How does a binder cover a hydrophobic patch that is interrupted by charged side chains and exposed backbone? Burying nonpolar surface is generally favorable, but any polar group that loses its water needs a new partner. This is the problem posed by a site on an AMP-binding protein from Alteromonadales.

The target sequence, which may be one domain of the protein: GQSLTYKELDRRANQLAHYLRNIHGVGPDKLVGVCLERGFEMVISIMGILKAGGAYVPLDPSYPGSRLAYMVKDACMDTVLTVSSVSSRLPEGEFTQVLLDELTLLDGYSEASPKVIDTAVTSDNLAYVIYTSGSTGQPKGVMVEH

The starting design, a helical minibinder of 71 residues: MSEEEEILDKQFEMLGGEEELEKIGIDPLKFSKEMIRIFRARAENEDDEERKRLFKKMAEKFEELLKKLEQ

This is the structural model for those sequences.
């Protein structure tokens, strides 16, 4: 039931957090894109990024590809979490797409919650993440036309 | 309502309310407790006061959900 599904969620989020830290260097000041529809994979992704000590940036898959490209480039994202069915919506660029429906990538990583990292993250990075996830682009440093 | 509060509400909705969590089979009680733990831990380890405040506000949104679920 729901308890078993939550255990799987927690397990996969912990494995993802370790993977992100070890393979993609995720931690303080690292913005990780999340280009997913609502669902289990989105929850795993956000939990995993937060547990890794990073910051997530929602990339709505319904946005035009040019807008997604702009957001990824503007935020200097190295890594975007997605799934095979959404992957084609993302532009080609100098970033890595991590396909969560390829779960075998995570099988060798620890299922234990990672240790919390004590780190400084600039206020500009967090403000940008919050702003772009919900706003039209009128603030200082806006990179998206409206 | 402030622009900040609208953004936080959208992020909270993205992680799902009780109905969405139930649709995907996630126990809302356990999930809310874990999200509170994660956001409070992030806040405690955050040097920047604005980010600390934002993490605390996200934790508070899940605390409110938890209170509703426990009624």
């Amino acid at each position: 039931g729901q308890s078993l599904t939550y255990k799987e969620l927690d397990r996969r989020a912990n494995q993802l957090a370790h993977y992100l830290r070890n393979i993609h260097g995720v931690g303080p000041d690292k913005l990780v894109g999340v280009c997913l529809e609502r669902g289990f994979e989105m929850v795993i992704s956000i939990m995993g990024i937060l547990k890794a000590g990073g910051a997530y940036v929602p990339l709505d898959p319904s946005y035009p590809g040019s807008r997604l490209a702009y957001m990824v480039k503007d935020a200097c994202m190295d890594t975007v979490l997605t799934v095979s069915s959404v992957s084609s919506r993302l532009p080609e660029g100098e970033f890595t797409q991590v396909l969560l429906d390829e779960l075998t990538l995570l099988d060798g990583y620890s299922e234990a919650s990672p240790k919390v990292i004590d780190t400084a993250v600039t206020s500009d990075n967090l403000a940008y993440v919050i702003y772009t996830s919900g706003s039209t682009g009128q603030p200082k440093g806006v990179m998206v036309e409206h | 309502m402030s622009e900040e509060e609208e953004i936080l509400d959208k992020q909270f909705e993205m992680l799902g309310g009780e109905e969405e969590l139930e649709k995907i089979g996630i126990d809302p009680l356990k999930f809310s407790k874990e999200m509170i733990r994660i956001f409070r831990a992030r806040a405690e380890n955050e040097d920047d006061e604005e980010r600390k405040r934002l993490f605390k506000k996200m934790a508070e949104k899940f605390e409110e959900l938890l209170k509703k679920l426990e009624q």

All the structures, gains, losses and unchanged outcomes described here are computed estimates, not measurements. Substitutions are always in the binder. Each mutant is built from and compared with the reference, meaning the best design so far, which at first is the starting design.

What happens when R42Y puts an aromatic ring on helix 3?

Result: The mutant is strongly disfavored by the calculation. Binder R42 hydrogen-bonds to the backbone of target L50, G53 and G54, whereas with tyrosine the binder cannot be placed reliably. A rigid ring probably fits poorly against this stretch of backbone.

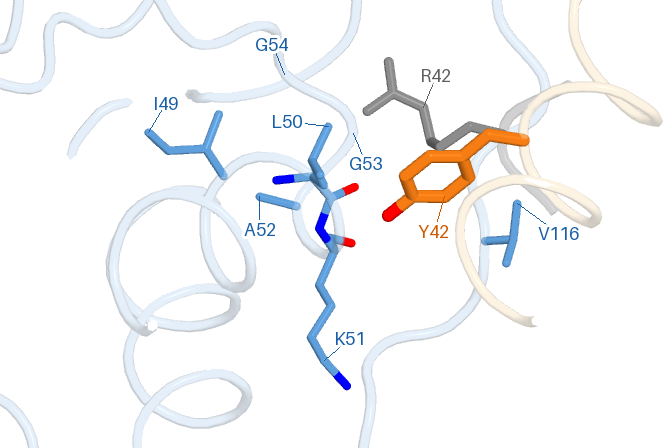
R42Y laid onto the earlier design's pose, with the old side chain gray, the new one orange, and target residues including L50, G53 and G54 blue. Each close-up shows one of several predicted models, with close polar atoms joined by dashes; only those that persist from model to model count as bonds in the text.

Does shortening an acidic side chain on helix 1, with E13D, make a difference?

Result: The prediction is essentially unchanged, and the reference stays. Both residues make a backbone hydrogen bond to target R38, which plausibly depends little on side-chain length.

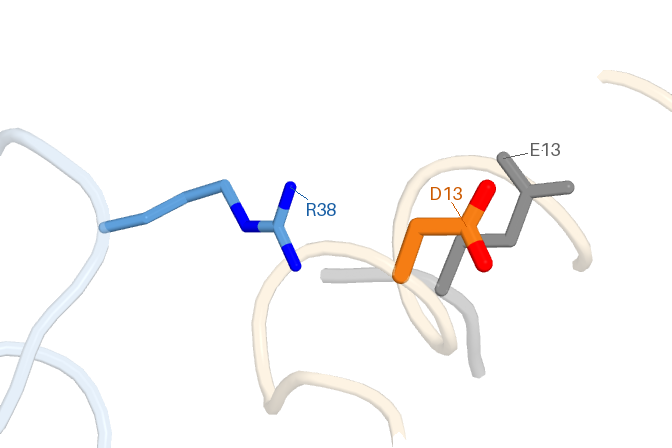
E13D beside target R38.

How does E34H/R42W, a pair on helix 3, fare?

Result: It comes out far behind in the prediction. The reference has a salt bridge from binder E34 to target K51, along with the hydrogen bonds of binder R42, while the mutant finds no dependable binding position. Another ring at 42 is a suspect, but either substitution could be responsible.

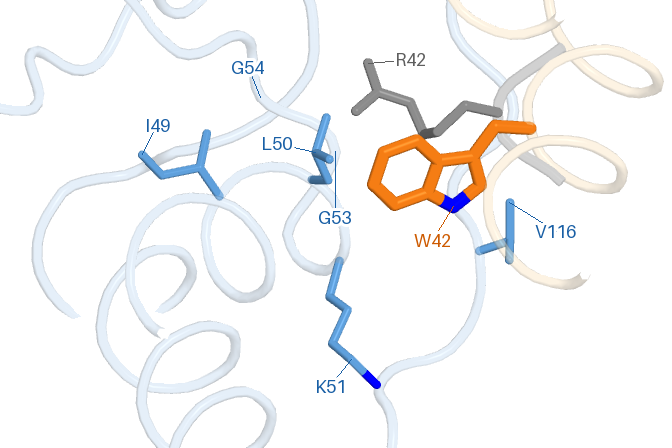
R42W laid onto the earlier design's pose, near target L50, K51, G53 and G54.

What about I38L/R42N, on the same helix?

Result: The modelled interface improves, and this mutant becomes the reference. Leucine 38 rests against target L50 and K51 as isoleucine did. Asparagine 42, whose small amide can donate hydrogen bonds, keeps the bond to the backbone of target L50 but not those to G53 and G54. The binder shifts, so that its F39 meets target Y56, its N45 bonds to the backbone of target I117, and its I26 leaves target F40. The gain may lie in this new seating, and neither substitution can be credited alone.

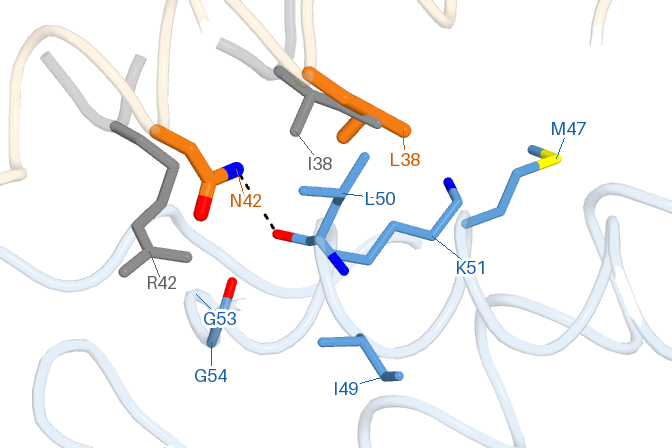
I38L and R42N with target M47, L50, K51, G53 and G54.

What follows when E4A/K30Q removes a charge from each of helices 1 and 3?

Result: By the model, the mutant is less likely to bind. Position 4 has no consistent target contact with either residue, and glutamine 30 lies against target Y6 just as lysine does. Binder N45 loses its bond to target I117, but the local contacts offer no clear explanation.

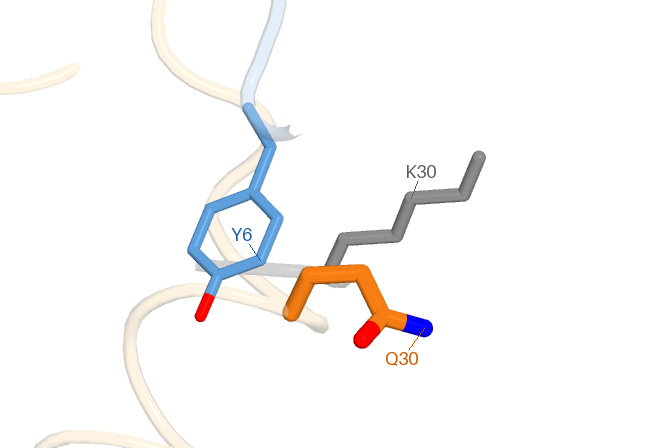
K30Q next to target Y6.

How does the model respond to E20D/M58F, on helices 2 and 4?

Result: The pair is disfavored by the calculation. Aspartate 20 keeps the contact with target R38 and adds a salt bridge, while residue 58 only grazes target Y56 before and after. Binder Q11 and N45 lose their hydrogen bonds to target Y56 and I117, and binder F31 parts from target L9. These losses may outweigh the new charge pair.

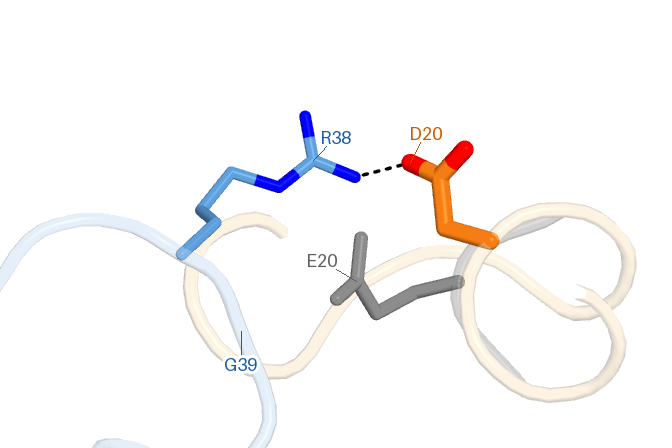
E20D beside target R38 and G39.

What is the effect of smaller side chains on helices 3 and 4, in F39V/L54T?

Result: The mutant comes out about level in the prediction and is not kept. Valine 39 still touches target L50 but lacks phenylalanine's contact with Y56, and position 54 has no stable partner either way. As the binder shifts, its Q11 and E13 gain backbone hydrogen bonds, perhaps offsetting the contacts it loses.

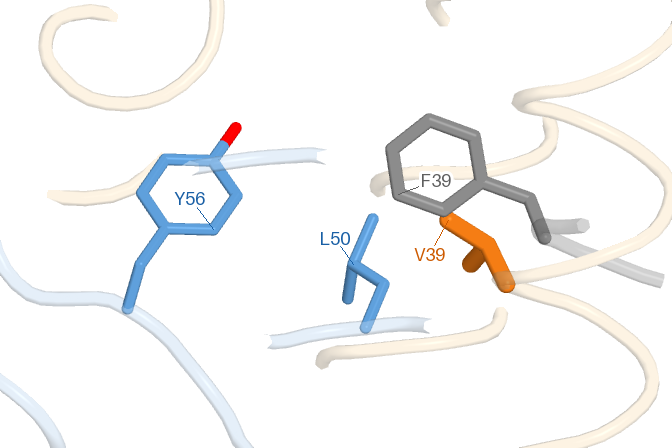
F39V with target L50 and Y56.

What does E34A do by itself on helix 3?

Result: The modelled interface deteriorates sharply. Glutamate 34 sits near the like charge of target D10, but it also forms a salt bridge with target K51. Alanine removes both interactions and touches target Y6. The binder moves, separating its L38 from target L50 and its F39 from target Y56. The salt bridge seems to hold helix 3 in place, and to be worth more than the repulsion costs.

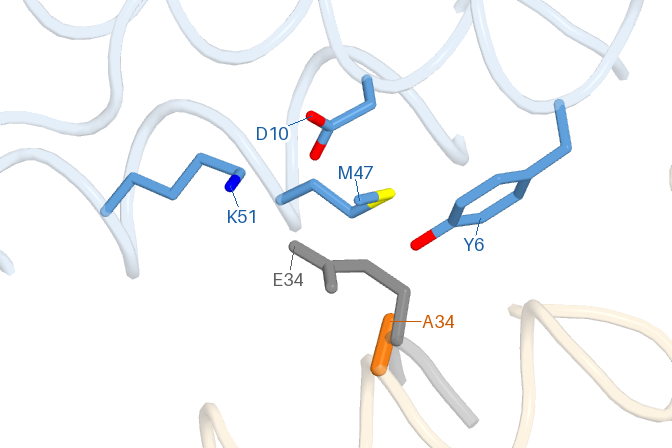
E34A among target Y6, D10, M47 and K51.

Where does M14L/D47K, in helix 1 and a loop, leave the design?

Result: It comes out ahead in the prediction and is the new reference. Methionine 14 contacts target R38 and M42, and leucine adds P58 as the binder resettles. Aspartate 47 only brushes target T122, and lysine has no lasting contact. The branched hydrophobe may fit better, though the charge reversal could also contribute.

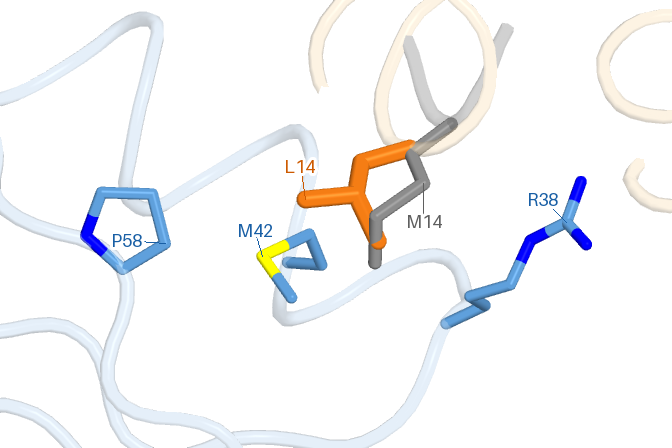
M14L with target R38, M42 and P58.

Does E3Q/L14V, within helix 1, change the picture?

Result: The calculation has no real preference, so the reference stands. Neither residue at position 3 engages the target consistently. Valine 14 keeps target R38 and M42 but gives up P58, suggesting that this last contact is dispensable.

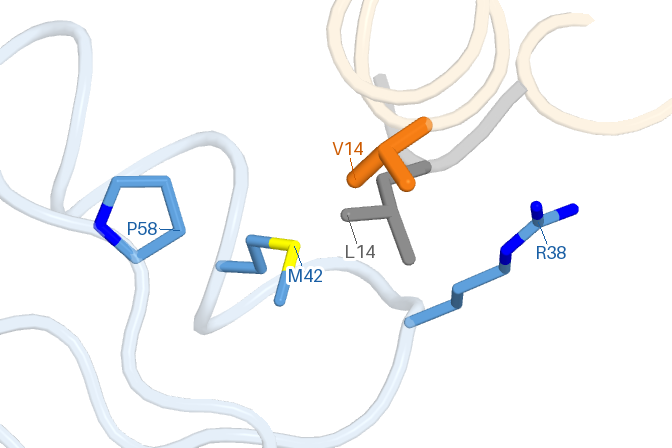
L14V with target R38, M42 and P58.

What comes of changing neighbors on helix 3, with K30E/F31V?

Result: This mutant falls behind in the prediction. Residue 30 stays against target Y6. The ring of binder F31 spans target Y6, L9, V43 and M47, whereas valine reaches only Y6. In the shifted complex, binder F55 also leaves target L50 and A55, although binder K10 gains a salt bridge with target D60. Lost hydrophobic coverage is a likely cause, but K30E may share the responsibility.

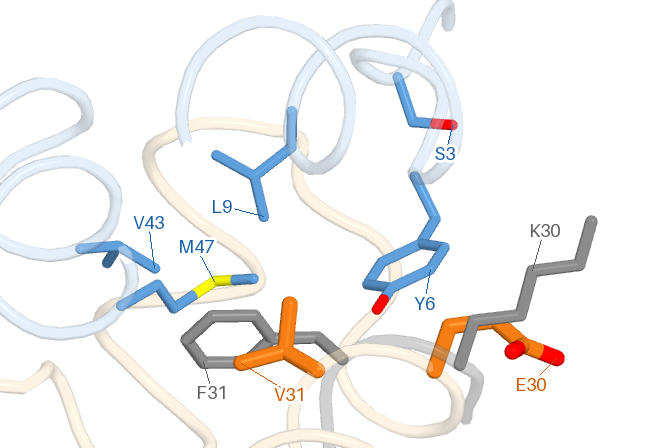
K30E and F31V with target S3, Y6, L9, V43 and M47.

How is M35E, which adds a charge to helix 3, received?

Result: Binding is far less likely, by the model. Methionine 35 makes only glancing contact with target I46, M47 and L50, yet glutamate leaves the binder without a reliable placement. Those neighbors are all hydrophobic, so a carboxylate would probably shed its water with nothing to pair with.

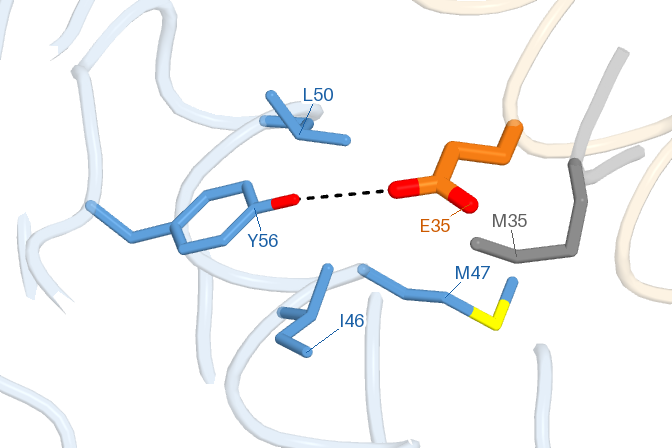
M35E near target I46, M47, L50 and Y56.

And a glutamate on helix 1, with L14E?

Result: The calculation disfavors it. Glutamate retains target R38 and M42 but loses P58, and the binder shifts. Since the valine mutant loses P58 without penalty, the likelier cost is placing a charge against target M42, with no salt bridge to R38 in return.

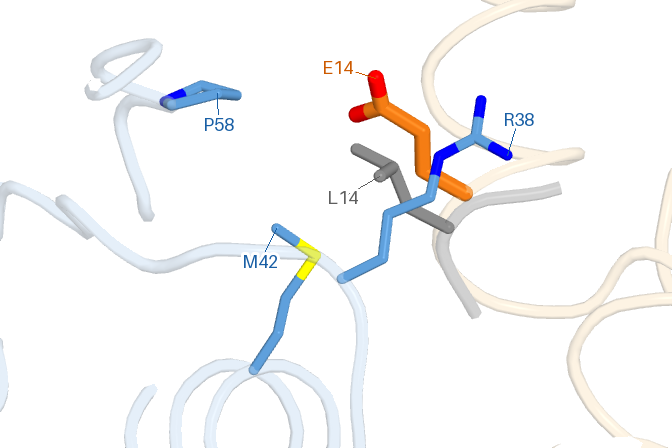
L14E with target R38, M42 and P58.

What if N42D swaps an amide for an acid of similar size on helix 3?

Result: The mutant lands far behind in the prediction. Asparagine nestles against target L50 and G53 and hydrogen-bonds to the L50 backbone, while aspartate yields no trustworthy complex. Shape hardly changes, so the probable cause is chemical: a carboxylate cannot donate a hydrogen bond and is repelled by backbone carbonyl oxygens.

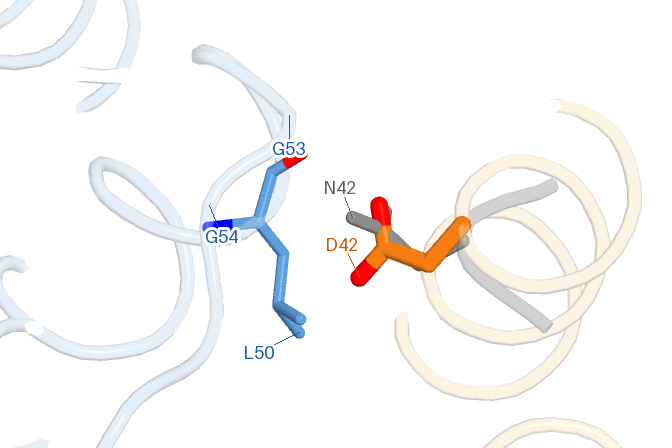
N42D laid onto the earlier design's pose, beside target L50, G53 and G54.

How do nonpolar replacements on helices 1 and 2 perform in Q11L/E20A?

Result: They are heavily disfavored by the calculation. In the reference, binder Q11 hydrogen-bonds to target Y56 and lies against Y56 and P58, while binder E20 forms a salt bridge with target R38. The model cannot settle on a position for the mutant. Neither new side chain can make those polar interactions, and their effects cannot be separated here.

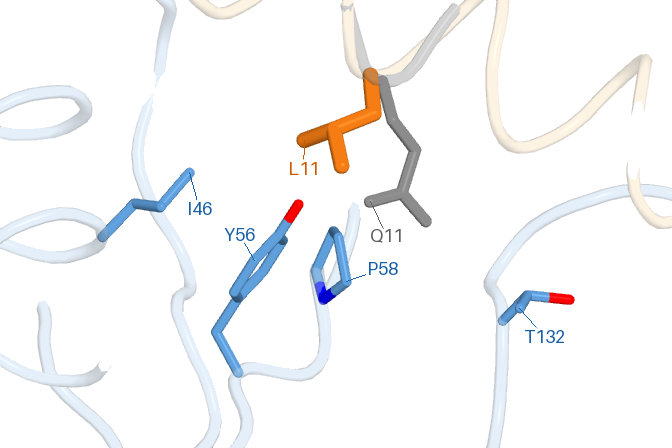
Q11L laid onto the earlier design's pose, with target I46, Y56, P58 and T132.

What does an aromatic ring on helix 2 do, in E20F?

Result: The mutant is favored by the calculation and becomes the reference. Phenylalanine gives up the salt bridge and lies across target R38, G39, M42 and V43, while binder L14 gains a backbone hydrogen bond to target R38. Covering this largely nonpolar surface appears more valuable than pairing the charges. That also casts suspicion on Q11L in the previous mutant, although alanine at 20 could not supply the ring's coverage.

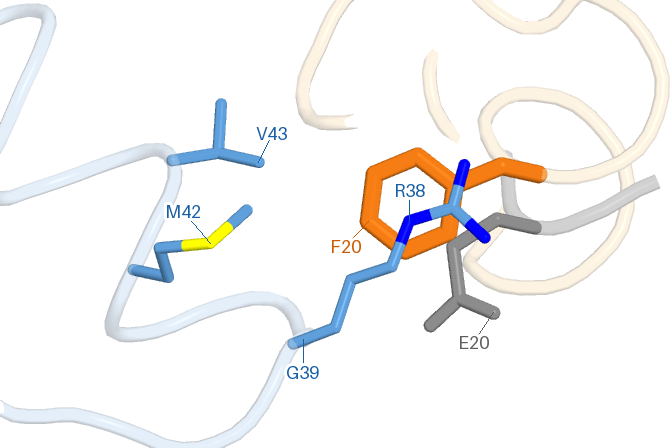
E20F with target R38, G39, M42 and V43.

The best design overall carries M14L/E20F/I38L/R42N/D47K. It comes out far ahead of the start in the prediction, with a confidently modelled interface.

Its sequence: MSEEEEILDKQFELLGGEEFLEKIGIDPLKFSKEMIRLFRANAENEKDEERKRLFKKMAEKFEELLKKLEQ

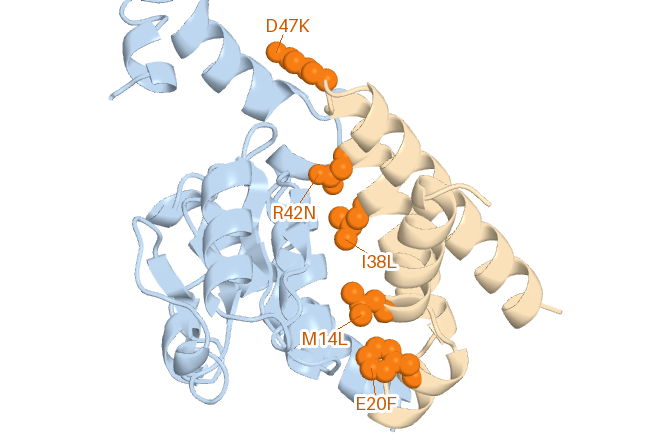
The whole final complex, with the target pale blue, the binder pale orange, and side chains that differ from the start as orange spheres.

For this target, the predictions favor broad hydrophobic coverage. Aromatic rings at binder positions 20 and 31 cover the surface around target M42, V43, Y6 and M47, supported by binder L15, I24 and I26. Binder L38, F39 and F55 gather around target L50. Position 14 suits a nonpolar side chain, and valine appears tolerable both there and at 39.

They also favor well-placed polar groups: a glutamate at 34 for target K51, a hydrogen-bond donor such as asparagine at 42 for the backbone of target L50, and probably a glutamine at 11 for target Y56. The changes to avoid, by the model, are acids at 14, 35 or 42, aromatic rings at 42, removal of the glutamate at 34 and, less certainly, a small side chain at 31.